Engineer: The target is a YdhG-like domain-containing protein from Bacteroidota: MKPAEAYILSKPEPFKSVLLELQVLIAHTAPEAELLYKWNLPFYYLNGKMFCFLNFRKRFVDLSFVYGTDLNDPEGHLVAGEGRKRLRSLRYKGVEDIDAEVIIYFLEQLRKICRG

The starting nanobody, numbered sequentially like the target, is: QVQLVESGGGSVQAGGSLRLSCAASGNTRKILMMGWFRQGPGKEREGVASIETVLGRTYYTDSVKGRFTISQDNAKNTIYLQMNSLKPEDTAMYFCAGREGSRGDYLLPSRYKYWGRGTQVTVSS

Co-folded model of the target and the binder:
Amino acid sequence: MKPAEAYILSKPEPFKSVLLELQVLIAHTAPEAELLYKWNLPFYYLNGKMFCFLNFRKRFVDLSFVYGTDLNDPEGHLVAGEGRKRLRSLRYKGVEDIDAEVIIYFLEQLRKICRG
Amino acid sequence: QVQLVESGGGSVQAGGSLRLSCAASGNTRKILMMGWFRQGPGKEREGVASIETVLGRTYYTDSVKGRFTISQDNAKNTIYLQMNSLKPEDTAMYFCAGREGSRGDYLLPSRYKYWGRGTQVTVSS
């Protein structure tokens, strides 16, 4: 079992199911992205660039976008960390919060950034 | 441009089974939910079952739970409706539908953008 998969499968419900569904959506949208285990987190890489990563935060799961400030977000779905970090995230407490359309919208933009 | 084509309708006696198929073609990548809807004589179109195309979660109207099963074959861009223990009240034109949004109102016809022409299911007593 690869370390990134072990991380995901080790998390308590409902967050394990959230992580698994996010993994399916990322694989659907960017099948060429490579899943690695870095800094104790599942990271996806595309063309040698960090694409996105999954982060269990005890009360929620973040899908975090490394080039988050470059993303078009007219409806305000993304949350920012404190400070001037480029990271932006989608935050989930359960599988019912997952909106595939929203996730695919951002992943397609990141895919273009990382390919180009 | 998306096309949905239903098949598998027909006549059957009460207690029987039918399997409906819906093949999607065209720009289907944007379809995030597909579902089955039905319209009986003089009735409004109602949702029967729906499925999320990526995540595979399924939703059913109460009257068909335990009797009908929605499924998909993503390689063929096809969804199915296995209808068991059919009753005369299941008689209707059955439509395949698809939509781009994935959240909420999973069986609400107004949320669905793409529609097939329908296939007739008739259940005799």
């Amino acid at each position: 079992m690869k370390p990134a998969e072990a991380y995901i499968l080790s998390k308590p419900e409902p967050f394990k199911s959230v992580l698994l569904e996010l993994q399916v959506l990322i694989a659907h949208t960017a099948p060429e992205a490579e899943l690695l285990y870095k800094w104790n987190l599942p990271f996806y890489y595309l063309n040698g660039k960090m694409f996105c990563f999954l982060n269990f935060r005890k009360r929620f799961v973040d899908l975090s976008f490394v080039y988050g400030t470059d993303l078009n977000d007219p409806e305000g779905h993304l949350v920012a960390g404190e400070g001037r970090k480029r990271l932006r995230s989608l935050r989930y407490k359960g599988v019912e919060d997952i909106d595939a359309e929203v996730i695919i919208y951002f992943l397609e933009q990141l895919r273009k950034i990382c390919r180009g | 441009q998306v096309q949905l084509v239903e098949s598998g309708g027909g006549s059957v006696q009460a207690g029987g089974s039918l399997r409906l198929s819906c093949a999607a073609s065209g720009n289907t990548r944007k379809i995030l939910m597909m579902g089955w809807f039905r319209q009986g004589p003089g009735k409004e179109r109602e949702g029967v079952a729906s499925i999320e195309t990526v995540l595979g979660r399924t939703y059913y109207t109460d009257s068909v739970k335990g009797r009908f099963t929605i499924s998909q074959d993503n390689a063929k861009n096809t969804i199915y409706l296995q209808m068991n223990s059919l009753k005369p009240e299941d008689t209707a034109m059955y439509f395949c539908a698809g939509r781009e949004g994935s959240r909420g109102d999973y069986l609400l016809p107004s949320r669905y953008k793409y529609w097939g022409r329908g296939t007739q299911v008739t259940v005799s007593s």

Analyst: All structures and outcomes here are computed rather than measured, so any verdict on binding is a prediction from a modeled interface.

Engineer: The first design changes G to Y at position 101 and S to Y at 102, in CDR3. The glycine grazes target E101, and the serine hydrogen-bonds to target D99 and the backbone of A100.

Analyst: It ranks far lower than the start, which remains the reference. No reliable pose emerges. Two bulky rings may crowd a spot where a small hydroxyl fits.

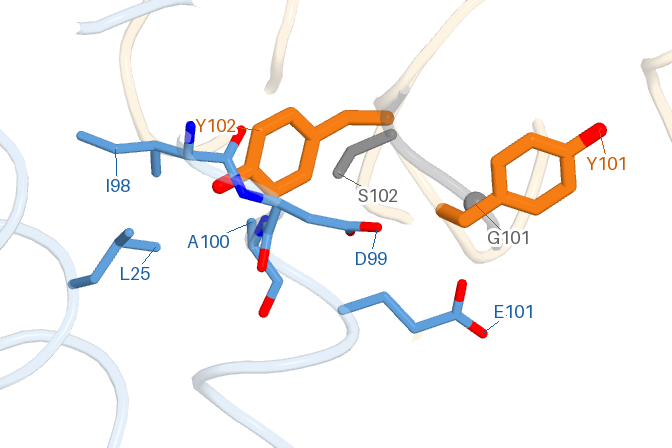
Binder Y101 and Y102 overlaid on the reference pose near target D99, A100 and E101, with old side chains gray, new ones orange and target residues blue. In every panel, a dashed line is a polar contact in that particular model; some don't hold up in repeat predictions, and the text doesn't count them.

Engineer: What about L to P at position 32, with G to M at 101? The CDR1 leucine rests against target A100, E101 and I104.

Analyst: That ranks far lower, with no dependable placement. Proline could distort CDR1, or methionine could crowd CDR3.

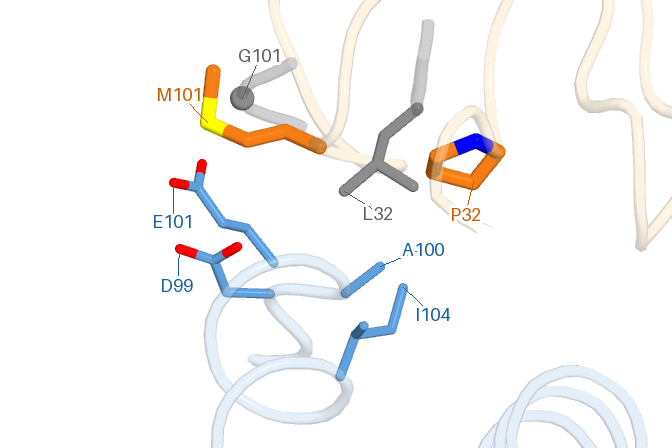
Binder P32 and M101 near target A100, E101 and I104.

Engineer: Next are R to Q at position 29 and R to V at 57. R29 forms a salt bridge with target E108, close to target R111. R57, in CDR2, bridges to target E21 and hydrogen-bonds to the backbone of V95.

Analyst: The pair ranks far lower, and its pose is uncertain. Neither neutral replacement can form a salt bridge, which probably matters on this acidic surface.

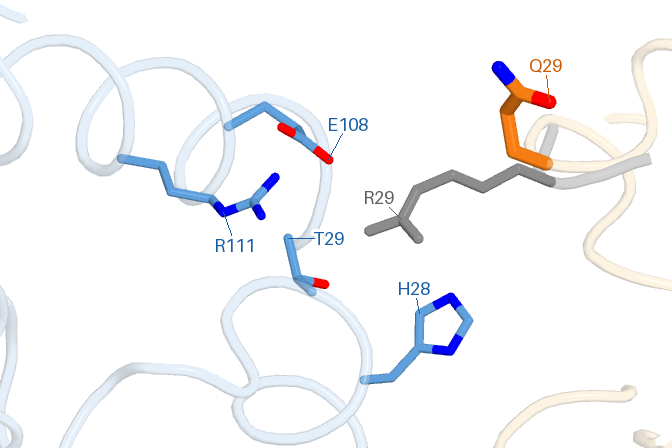
Binder Q29 overlaid on the reference pose near target E108 and R111.

Engineer: Suppose we change R to G at position 29 and L to Y at 55? The CDR2 leucine lies against target E21, V24 and L25.

Analyst: It ranks lower, without a convincing pose. Glycine gives up the positive charge, and tyrosine may fit that helical patch poorly.

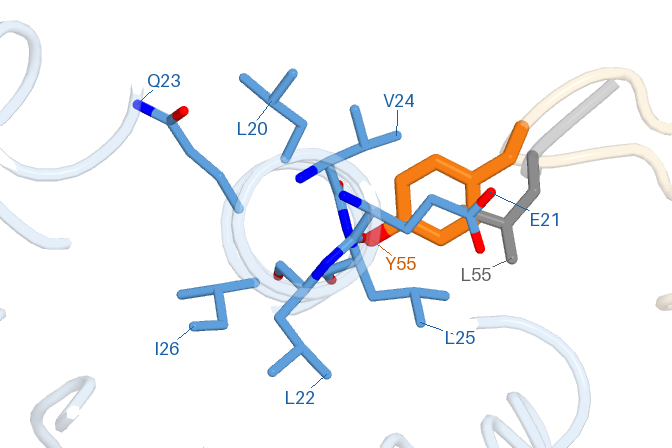
Binder Y55 overlaid on the reference pose near target E21, V24 and L25.

Engineer: Take that same leucine, L to F at position 55, with G to H at 101, beside target E101.

Analyst: This ranks lower too, and cannot be placed with confidence. Phenylalanine is still hydrophobic, so shape may be the trouble at either position.

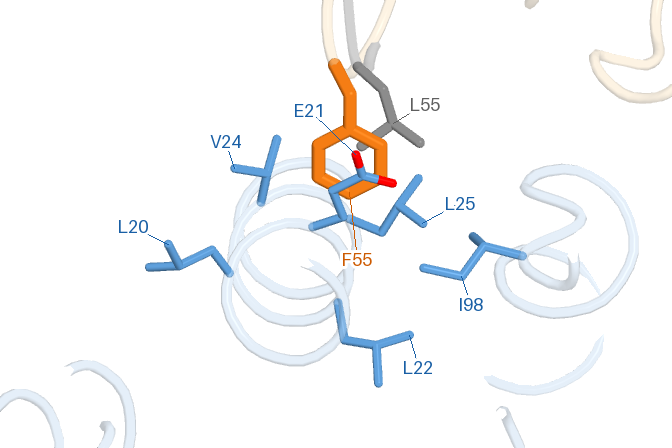
Binder F55 overlaid on the reference pose near target E21, V24 and L25.

Engineer: What of E to Y at position 100 and G to V at 101? Both CDR3 residues only brush target E101.

Analyst: The design ranks lower, its pose unresolved. Such faint contacts explain little, though branched valine might restrict the loop.

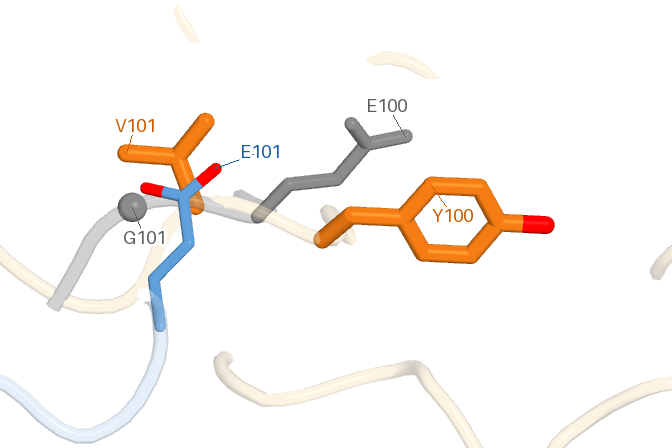
Binder Y100 and V101 near target E101.

Engineer: Now L to H at position 32, facing target A100, E101 and I104, and R to K at 103. This CDR3 arginine hydrogen-bonds to the backbone of target E96 and D97 and leans on D97 and D99.

Analyst: It ranks far higher and becomes the reference. H32 keeps target A100 and E101 but loses I104, while K103 stays against target D97 and D99 without the backbone bonds. Elsewhere, binder R57 settles against target V95, binder S102 gains a backbone hydrogen bond with target D99, and binder R29 no longer sits close to target R111, although binder E100 approaches the like-charged target E101. The gain may reflect better overall seating, and neither replacement can take sole credit.

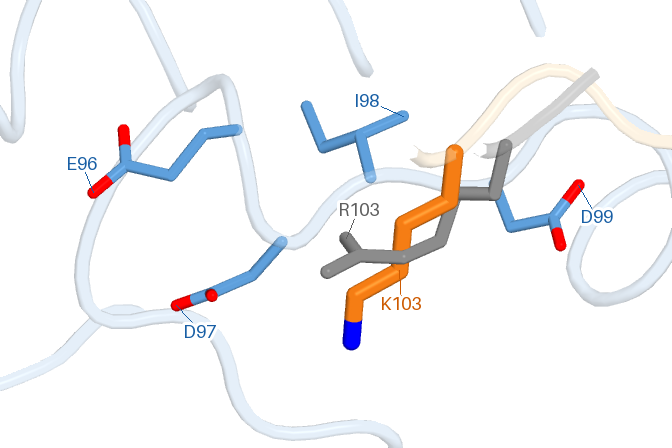
Binder K103 near target E96, D97 and D99.

Engineer: From there, consider M to L at position 33 and G to N at 101. The CDR1 methionine has no steady target contact, and the glycine skims target D99 and E101.

Analyst: That ranks far lower, with no trustworthy pose. The contacts offer no explanation, though a residue away from the target can still support a loop.

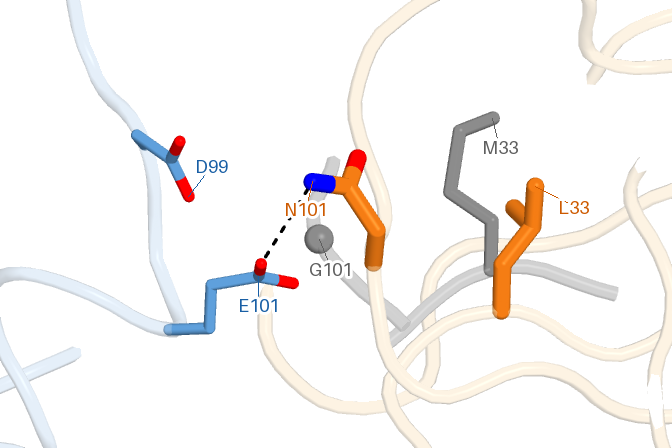
Binder L33 and N101 near target D99 and E101.

Engineer: And G to N at position 101 paired instead with E to I at 52, a CDR2 residue without lasting target contact?

Analyst: This one ranks higher and is the new reference. N101 rests against target E101, where a polar amide seems suitable, while I52 stays clear. Asparagine is evidently tolerated, which casts suspicion on the earlier replacement of binder M33, though I52 may contribute here.

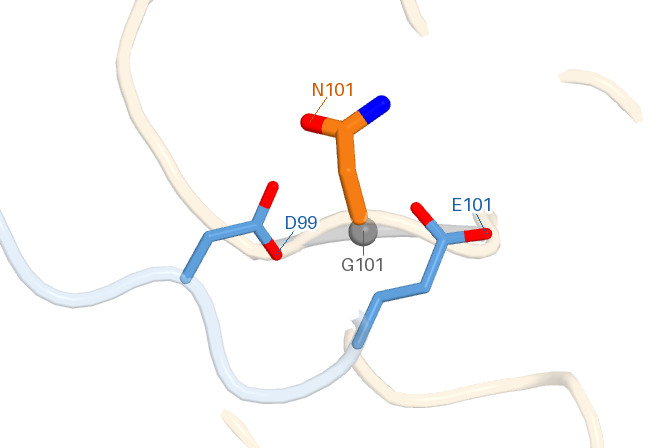
Binder N101 near target D99 and E101.

Engineer: Next come R to N at position 57 and N to K at 101. The arginine holds target E21 and V95, and the asparagine touches target E101.

Analyst: The design ranks far lower and has no clear pose. Asparagine probably lacks the reach and charge to hold both target residues, and lysine at 101 brings no rescue.

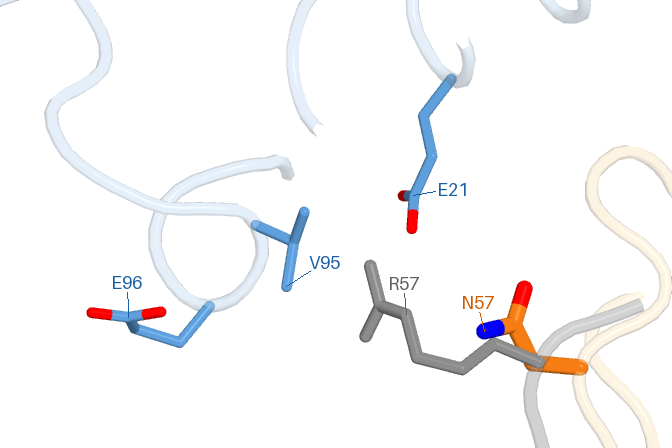
Binder N57 near target E21, V95 and E96.

Engineer: How about L to M at position 55, on target E21, V24 and L25, with Y to F at 106? That CDR3 tyrosine just grazes target E96.

Analyst: Mild as they look, together they rank far lower, leaving the pose in doubt. Leucine's branched shape or tyrosine's hydroxyl may matter.

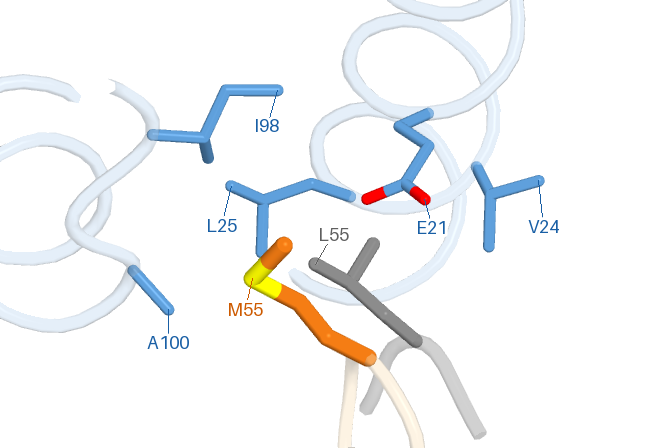
Binder M55 near target E21, V24 and L25.

Engineer: Then H to L at position 32 and E to F at 100. The histidine touches target A100 and E101, and the glutamate sits near target E101's like charge.

Analyst: It ranks far lower. L32 regains target I104, and F100 merely brushes target E101. Extra packing and less repulsion sound helpful, so the contacts do not explain the drop.

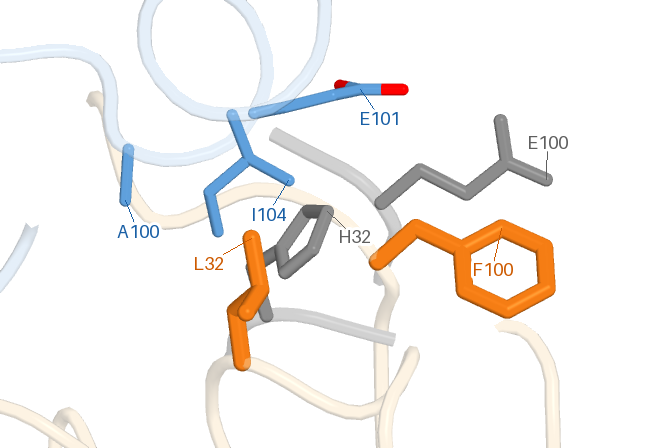
Binder L32 and F100 near target A100, E101 and I104.

Engineer: What happens with V to Y at position 54 and E to R at 100? The CDR2 valine sits on target L25 and H28, and the glutamate is near target E101.

Analyst: The result ranks far lower. Y54 adds a hydrogen bond to target E21 and contact with A100, R100 bridges to target E101, and binder H32 reaches target I104. But binder L55 loses target L25, and binder R57 loses target V95. The larger ring may push CDR2 out of place.

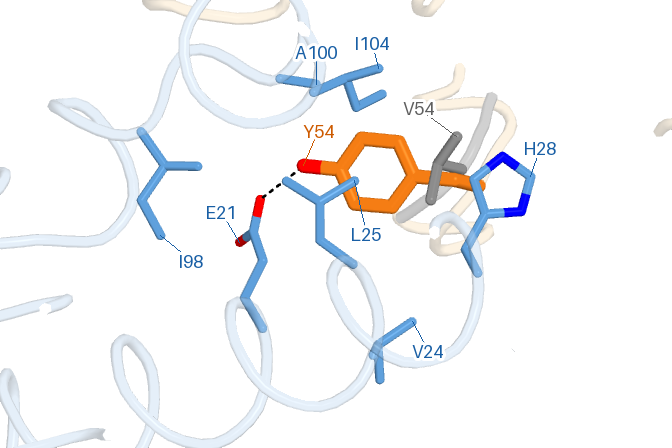
Binder Y54 near target E21, L25, H28 and A100.

Engineer: Suppose we revert H to L at position 32 and K to R at 103? The histidine contacts target A100 and E101, and the lysine contacts target D97 and D99.

Analyst: The reversion ranks far lower. L32 touches only target E101, and R103 forms a salt bridge with target D99 but leaves D97. Both attempts to restore this leucine fare badly, suggesting histidine suits the partly acidic site better.

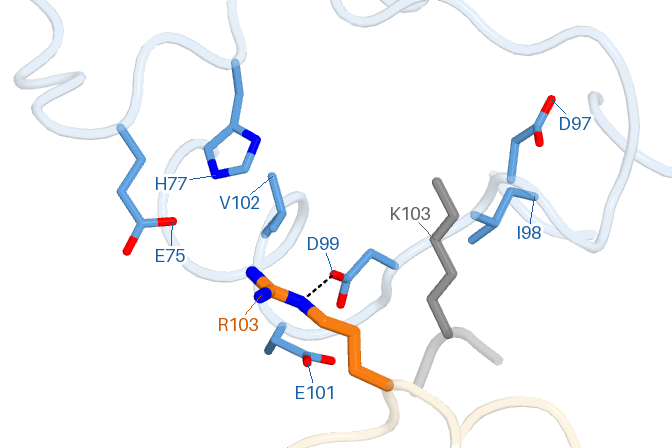
Binder R103 near target D97 and D99.

Engineer: Next, K to F at position 103, beside target D97 and D99, and Y to F at 106, at the fringe of target E96.

Analyst: This ranks far lower, with no credible pose. A nonpolar ring is a poor partner for two aspartates, but the replacement at 106 also appears in an earlier loss and may share the blame.

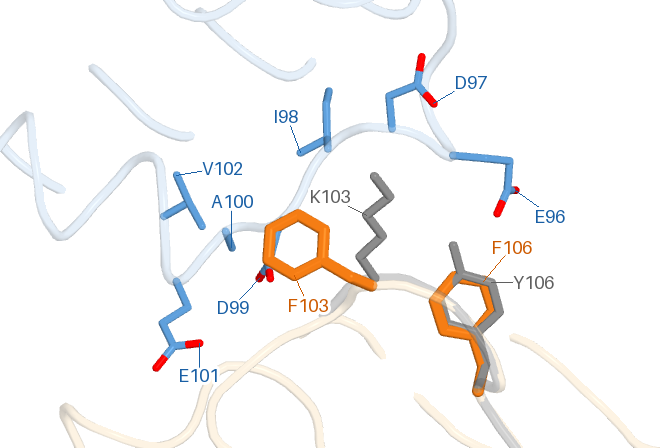
Binder F103 and F106 overlaid on the reference pose near target E96, D97 and D99.

Engineer: Consider L to R at position 55 and R to K at 57. The leucine covers target E21, V24 and L25, and the arginine links target E21 and V95.

Analyst: These rank far lower, and the placement is unreliable. R55 would put charge on a largely hydrophobic patch, and lysine may not reproduce arginine's spread of hydrogen bonds.

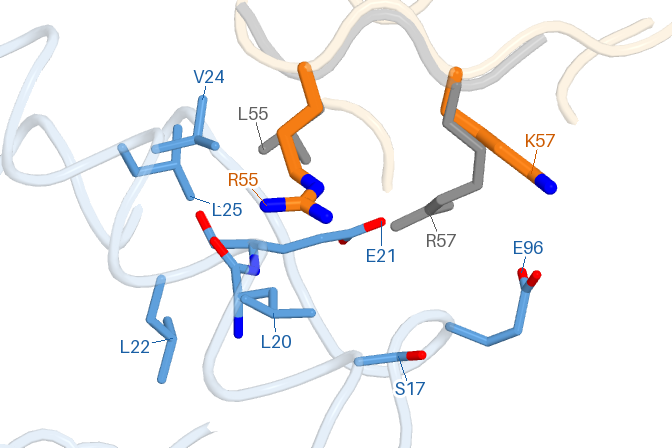
Binder R55 and K57 overlaid on the reference pose near target E21, V24 and L25.

Engineer: What about S to T at position 102 and K to R at 103? The serine hydrogen-bonds with target D99 and A100, and the lysine lies against target D97 and D99.

Analyst: It ranks about level, so the reference stays. T102 keeps those bonds, adds another to target D99 and presses on A100. R103 keeps both aspartates and forms a salt bridge with target D97. The chemistry is apparently similar enough, which points more toward position 32 in the earlier double reversion.

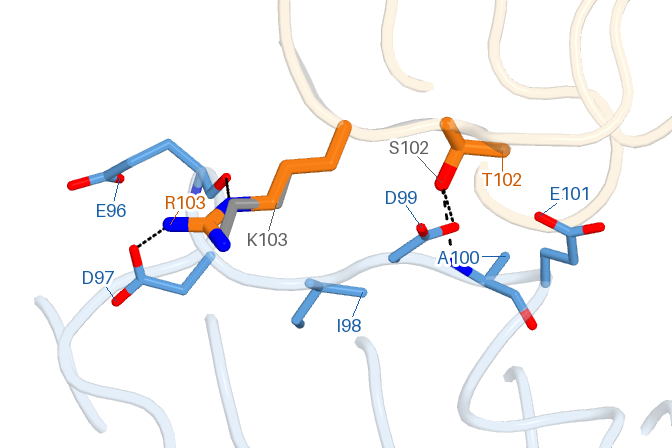
Binder T102 and R103 near target D97, D99 and A100.

Engineer: And T to I at position 58 in CDR2, with D to G at 105 in CDR3? Neither residue touches the target consistently.

Analyst: The design ranks higher and becomes the reference. Neither new residue makes steady contact, so the cause is unclear. Loop shape, or one less negative charge near an acidic target, could be responsible.

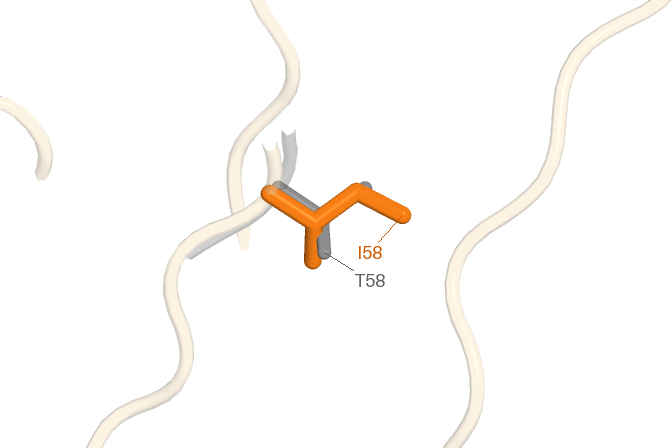
Binder I58, with no target residue close enough to draw.

Engineer: Which design is best overall?

Analyst: That last one, which ranks far higher than the start and has a confidently predicted interface. It carries H32, I52, I58, N101, K103 and G105: QVQLVESGGGSVQAGGSLRLSCAASGNTRKIHMMGWFRQGPGKEREGVASIITVLGRIYYTDSVKGRFTISQDNAKNTIYLQMNSLKPEDTAMYFCAGRENSKGGYLLPSRYKYWGRGTQVTVSS

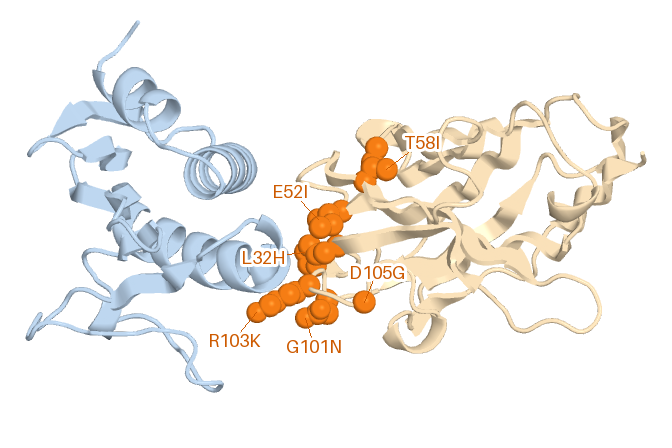
The final complex, with the target pale blue, the binder pale orange and side chains that differ from the start as orange spheres.

Engineer: What does this target want from a binder?

Analyst: The predictions favor modest hydrophobic side chains, binder V54 and L55, on the target helix bearing V24, L25 and H28. Arginines at binder 29 and 57 pair with target E108 and E21, and R57 also holds target V95.

Target E101 suits polar partners. In the final model, binder H32 rests against it, and binder N101 and S102 hydrogen-bond to it, with S102 also bonding to the backbone of target A100. Position 102 suits a small hydroxyl side chain, and 103 a positive one beside target D97 and D99.

Since the replacements all come in pairs, individual effects remain inferences. Still, the predictions discourage aromatic rings at binder 54, 55 and 100 through 103, losing either arginine, restoring leucine at 32, and disturbing M33 or Y106. New contacts seem of little value when they displace the existing ones.